User: The target is a CopG-type ribbon-helix-helix protein from Bacillales. Its site comprises a strand near the N-terminus and the helices that follow.

Target: MGKKIQIEFSPNAMKELERLKEQTDATSYAQVLRTALRIYGWCIDHQQMNRKIYAKDADDRVIYELLLP

Starting minibinder: NKKVTVNLGGVRIDYEKDEKTGSAILTIEIDDDVTPEEAEKAIEQFAKELKEIDEDAGPIIAIVVFVISLLLALNN

The predicted pose of the binder on its target:
Amino acid sequence: MGKKIQIEFSPNAMKELERLKEQTDATSYAQVLRTALRIYGWCIDHQQMNRKIYAKDADDRVIYELLLP
Amino acid sequence: NKKVTVNLGGVRIDYEKDEKTGSAILTIEIDDDVTPEEAEKAIEQFAKELKEIDEDAGPIIAIVVFVISLLLALNN
């Protein structure tokens, strides 16, 4: 009769969250989590539209394609 | 192991960290009719208890706040 979430954390996962907060100058861990969720949702939306997501270098050359599971 | 359990106002927060591995499990459950005020009280109690036993409490508290905020949004 309610909603339940269970999350298991490795030590590496907590270190990664800390790294992201520091490297993005985020104001809080909550901001990092909200931003990550937004970015993942953006990726999923484009994938559902049969689009591919690429990283390009400064010379506009495709370096990587993001492959979502 | 480090463990905190809060059951307050229809909010249940259970945290357990395995001191040997450093891995932890966080379980959060809220009833369908929980108000933001009730959730805030449960979070405050959890934060108070966790800070007494774990020097790395900040990130865990933030995750609890984030998750509970998401669960409240799903209720309305």
């Amino acid at each position: 009769m309610g909603k339940k979430i269970q999350i298991e954390f490795s030590p590496n996962a907590m270190k990664e969250l800390e790294r992201l907060k520091e490297q993005t100058d985020a104001t809080s861990y909550a901001q990092v989590l909200r931003t990550a969720l937004r970015i993942y949702g953006w990726c999923i939306d484009h994938q559902q539209m049969n689009r591919k997501i690429y990283a390009k270098d400064a010379d506009d050359r495709v370096i990587y394609e993001l492959l979502l599971p | 192991n480090k463990k905190v359990t809060v059951n307050l106002g229809g909010v249940r927060i259970d945290y357990e960290k395995d001191e040997k591995t450093g891995s932890a499990i966080l379980t959060i459950e809220i009833d369908d009719d929980v108000t933001p005020e009730e959730a805030e009280k449960a979070i405050e109690q959890f934060a108070k208890e966790l800070k007494e036993i774990d020097e790395d409490a900040g990130p865990i508290i933030a995750i609890v706040v984030f998750v509970i905020s998401l669960l409240l949004a799903l209720n309305n």

How do they meet?

Advisor: None of these binders has been made or assayed, so all structures and outcomes are predictions. The binder's third strand pairs with target K3 through F9, while its second helix lies against that strand and the target's helices. Every swap is in the binder, and each mutant is compared with the parent sequence, the best design so far.

User: What does L26I/L74R do? Strand residue L26 pairs with target I7 and touches F9; helix residue L74 touches target K3.

Advisor: Predicted binding is about the same, so the parent stays. The backbone pairing and target K3 contact persist, while binder positions 26 and 60 lose packing at little apparent cost.

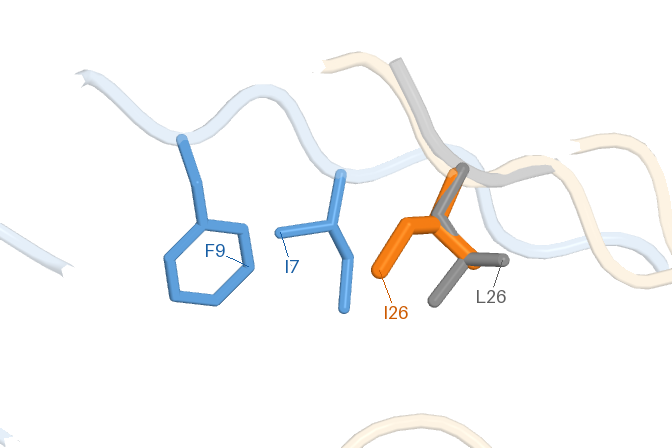
L26I, with the old side chain gray, the new one orange, and target I7 and F9 blue. Throughout, dashed lines are the polar contacts of just the one model drawn; the description keeps to bonds found in a majority of the models.

User: And S23N/S69E? Strand residue S23 grazes target F9, S10 and P11; helix residue S69 has no steady partner.

Advisor: This mutant is predicted to bind better and becomes the parent. Binder N23 remains peripheral, but E69 forms a salt bridge with target R34. That charge pairing is a plausible reason, though the swaps come together.

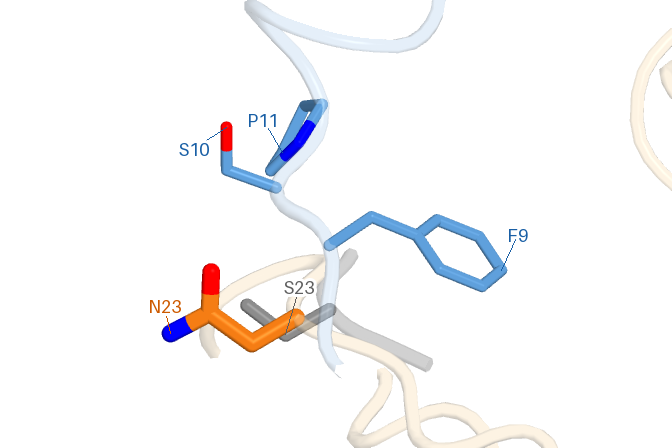
S23N beside target F9, S10 and P11.

User: What about N23Y/I28M/L71K? N23 skims target F9 through P11, I28 pairs with target I5, and helix residue L71 rests against target K3 and I5.

Advisor: The modelled interface deteriorates. Binder Y23 packs against target S10 and P11, but positions 67 and 71 lose target I5, and target K3 loses a backbone hydrogen bond and salt bridge. Lysine may suit this nonpolar patch poorly.

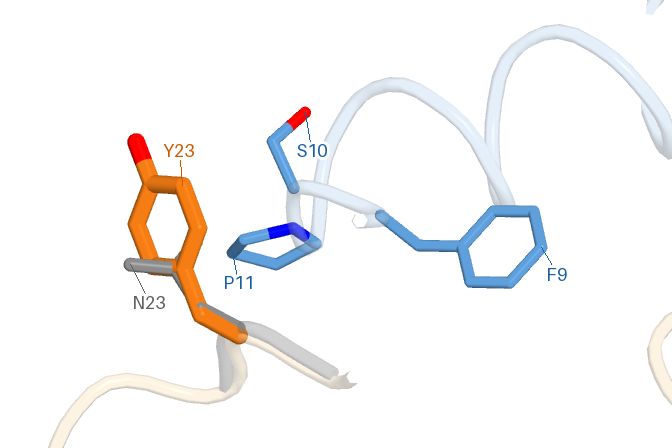
N23Y with target F9, S10 and P11.

User: How does L26W/I60V/I63H fare? L26 touches target I7 and F9; on the helix, I60 touches target F9 and M14, and I63 target M14 and L17.

Advisor: It is predicted to bind far worse. No reliable bound arrangement emerges, so there are no contacts to read. Bulky tryptophan and polar histidine might disrupt the hydrophobic cluster.

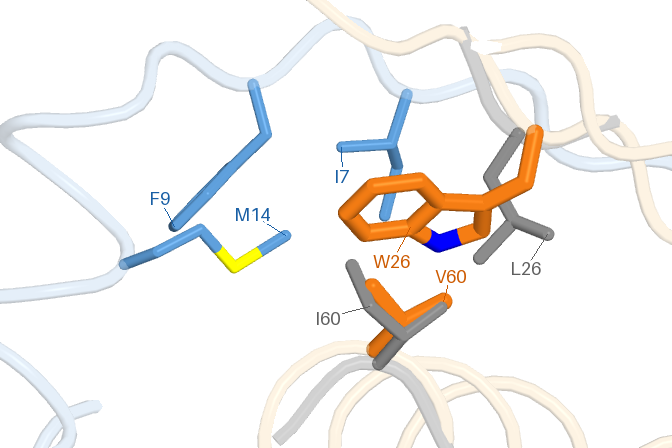
L26W and I60V with target I7, F9 and M14.

User: And I28T/E29L/D31N? I28 pairs with target I5, E29 lies against target K4, and loop residue D31 brushes target G2.

Advisor: Expected binding hardly changes, and the parent stays. All three keep their contacts, probably because backbone pairing tolerates different side chains.

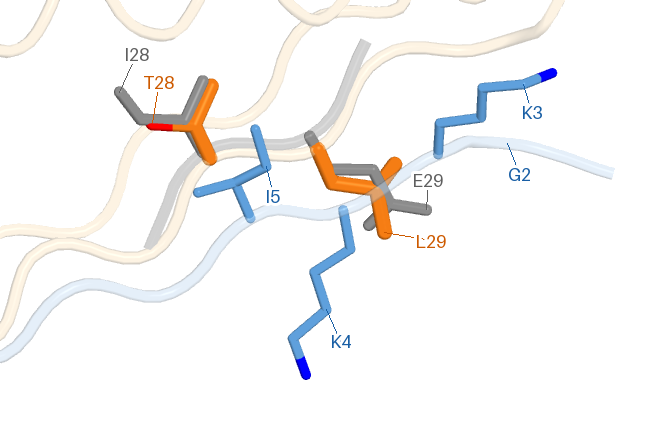
I28T and E29L alongside target G2, K3, K4 and I5.

User: What happens with E29R/P59K/E69I? E29 touches target K4, helix residue P59 meets target M14 and Y29, and E69 bridges to target R34.

Advisor: The modelled interface comes out level, so nothing is kept. Binder K59 adds target L17 and a salt bridge to target E18, while the bridges to target R34 and K3 disappear. Gains and losses may cancel.

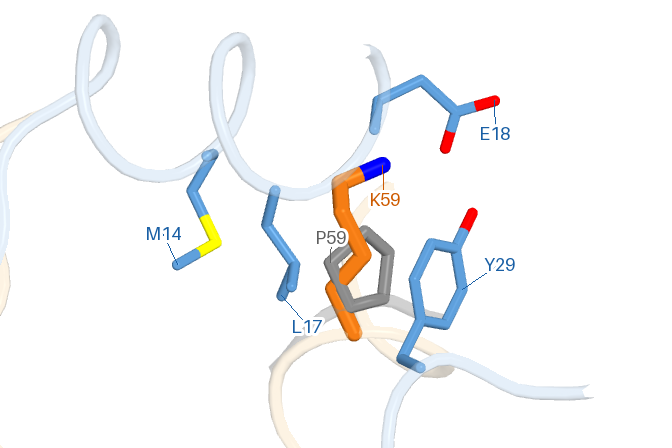
P59K among target M14, L17, E18 and Y29.

User: What about I30M/P59M? I30 pairs with the backbone of target K3; P59 touches target M14 and Y29.

Advisor: These swaps are predicted to stabilize the complex and carry forward. Binder M30 keeps the pairing, and M59 additionally reaches target L17 and E18. Flexible methionine may cover that surface more fully than proline, though its effect is not isolated.

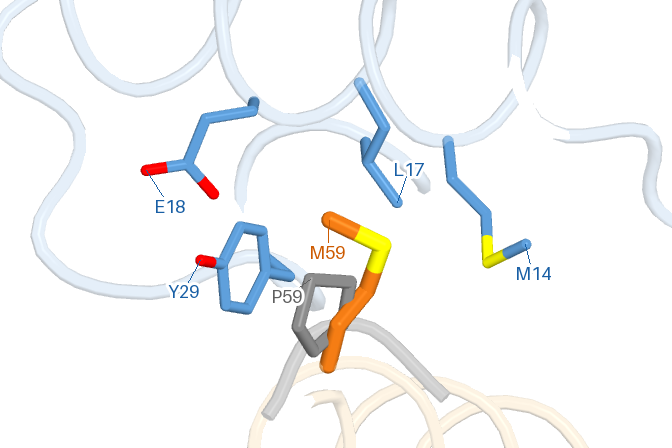
P59M among target M14, L17, E18 and Y29.

User: And D32I/I63F? Loop residue D32 forms a salt bridge with target K3, and I63 touches target L17.

Advisor: The pair is predicted to destabilize the complex. Binder I32 trades the bridge for contact with target M1, while F63 adds target F9 and L33. The lost charge pair, or crowding by the ring, could outweigh the extra packing.

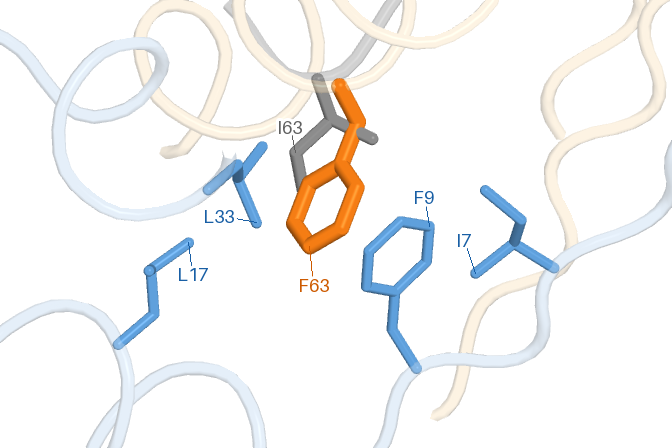
I63F with target I7, F9, L17 and L33.

User: What does I28V/D31E do? I28 pairs with target I5; D31 grazes target G2.

Advisor: Predicted binding holds steady, and the parent remains. Both swaps are conservative and leave the contacts as they are.

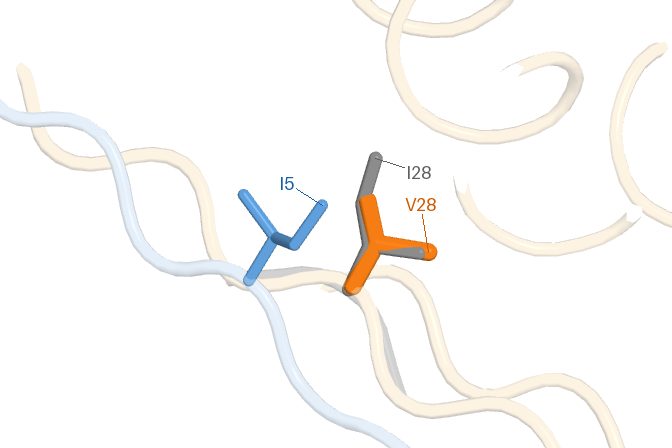
I28V opposite target I5.

User: How about K17R/I28V/F66V? K17, on the second strand, has no lasting contact, I28 pairs with target I5, and helix residue F66 touches target L33 and R34.

Advisor: The modelled interface improves, giving a new parent sequence. Binder R17 reaches target M14, V66 sits against target A30 and L33, and binder A62 also gains target A30. Since I28V keeps its pairing and appears in a neutral mutant, arginine's reach or a closer helix fit seems the likelier cause.

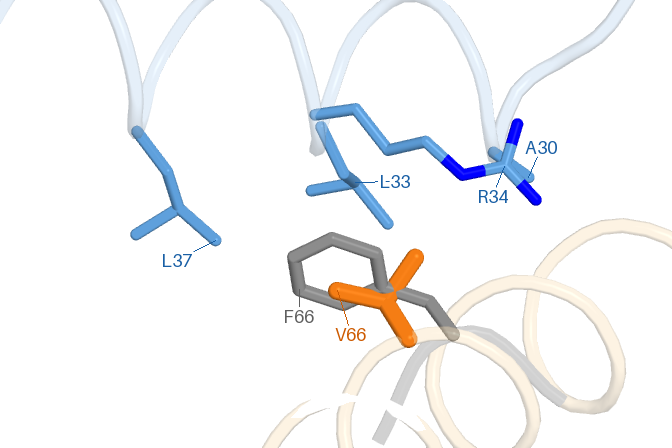
F66V facing target A30, L33, R34 and L37.

User: And G58K/A62I/E69S, all on the helix? G58 skims target Y29, A62 touches target Y29 and A30, and E69 bridges to target R34.

Advisor: This mutant is predicted to bind far worse. Neither K58 nor S69 engages the target, while binder I62 keeps alanine's partners. The lost bridge probably hurts, and isoleucine may be too large for its space.

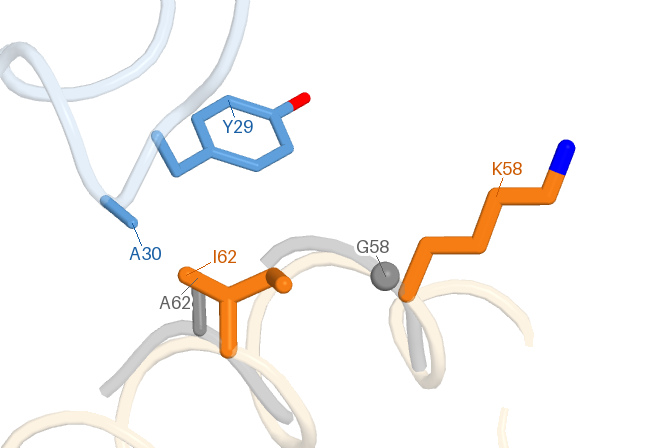
A62I and G58K near target Y29 and A30.

User: What about G58E/V67T? G58 only brushes target Y29, and helix residue V67 touches target I5.

Advisor: Better binding is predicted, and both swaps are kept. Binder E58 now lies against target Y29, T67 touches target I5 and I7, and binder L71 gains target K4. Broader packing from either swap may explain it.

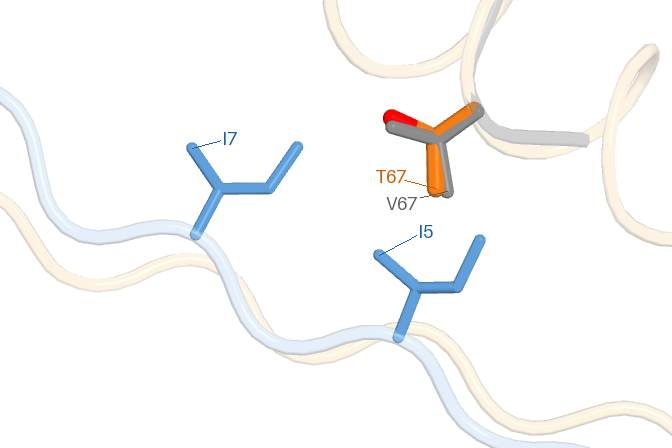
V67T beside target I5 and I7.

User: How does A24D/I60K fare? Both old side chains touch target F9, and strand residue A24 also pairs with its backbone.

Advisor: The modelled interface deteriorates. The pairing survives, but both side chains lose target F9, and binder R17 loses target M14, although binder N23 gains contacts. Charges probably sit poorly beside this aromatic ring.

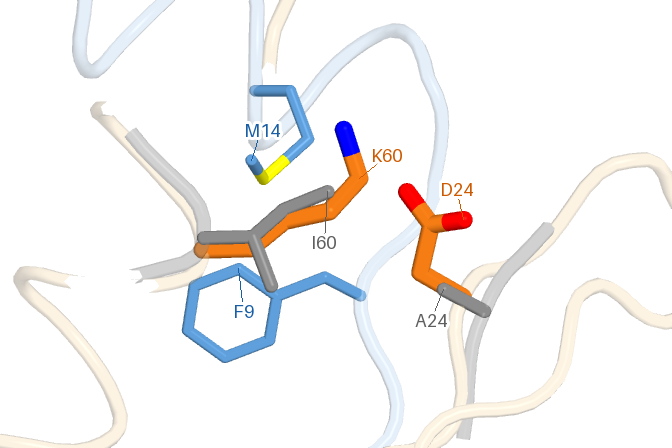
A24D and I60K with target F9 and M14.

User: And D31E/T67A? D31 grazes target G2; T67 touches target I5 and I7.

Advisor: No clear change in binding is predicted, so the parent stands. Alanine scarcely reaches either isoleucine, but binder L70 picks up target I5, perhaps compensating.

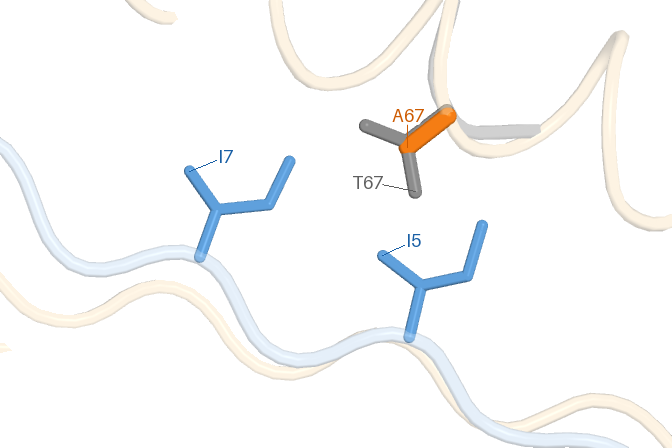
T67A beside target I5 and I7.

User: What does D56S/E69I do? Loop residue D56 brushes target M14, and E69 bridges to target R34.

Advisor: It is predicted to destabilize the complex. Neither new residue holds a target contact. The missing bridge is the likely cost, with no new one to offset it as in the P59K mutant.

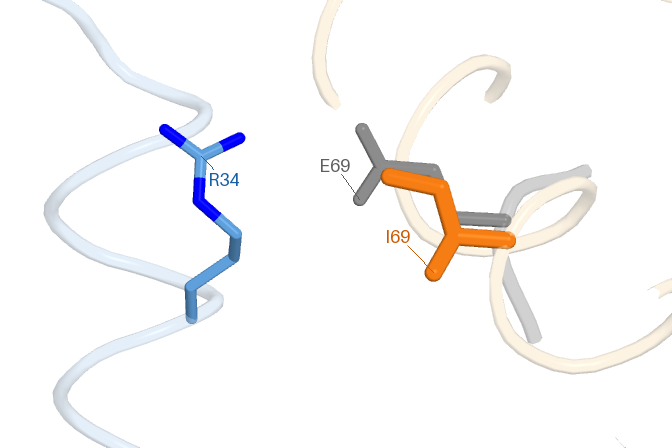
E69I near target R34.

User: And A24D/E69M? A24 pairs with and touches target F9; E69 bridges to target R34.

Advisor: Worse binding is predicted. Binder D24 keeps both contacts, M69 touches target R34 without a charge pair, and binder R17 loses target M14. Packing may not replace the bridge, though aspartate could share the blame.

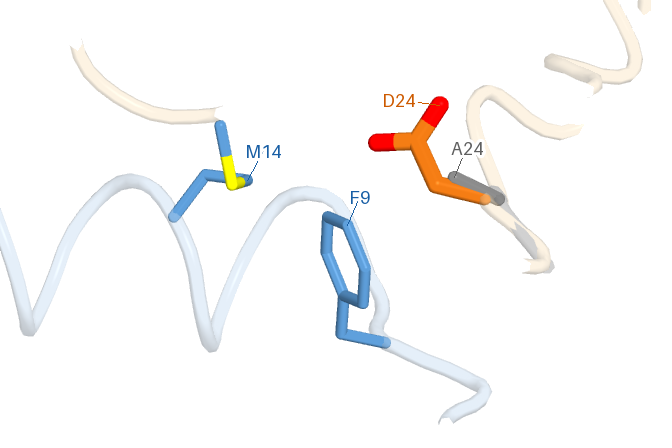
A24D with target F9 and M14.

User: Which design is best overall?

Advisor: The one carrying K17R/S23N/I28V/I30M/G58E/P59M/F66V/V67T/S69E. It is predicted to bind far better than the start, with a confidently modelled interface.

Its sequence: NKKVTVNLGGVRIDYERDEKTGNAILTVEMDDDVTPEEAEKAIEQFAKELKEIDEDAEMIIAIVVVTIELLLALNN

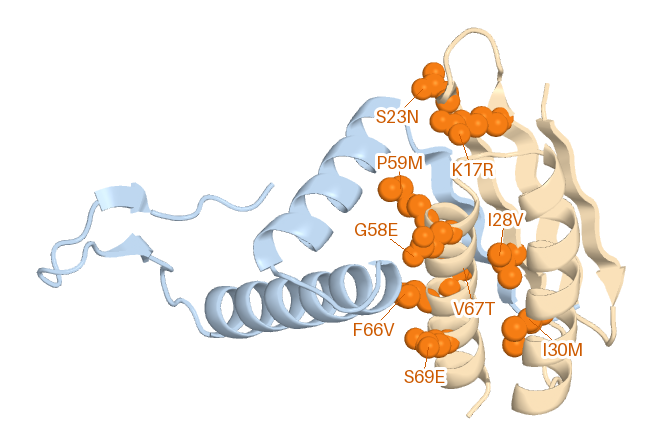
The final complex, with the target pale blue, the binder pale orange and changed side chains as orange spheres.

User: What does this target want from a binder?

Advisor: The predictions favor a strand whose positions 24, 26, 28 and 30 pair with the backbone of target F9, I7, I5 and K3. Side chains at binder positions 28 to 31 have some freedom.

On the helix, they favor hydrophobic residues at 60 and 63 against target F9, a long side chain such as methionine at 59, and compact ones at 62 and 66 near target A30. Binder T67 and L71 cover target I5. At the edges, they favor glutamate at 69 for target R34, glutamate at 58 beside target Y29, and arginine at 17 over target M14.

They disfavor charges at binder positions 24, 60 and 71, extra bulk at 62 or 63, and losing the bridge to target R34 without compensation. Because the swaps come in groups, each of these preferences is an inference.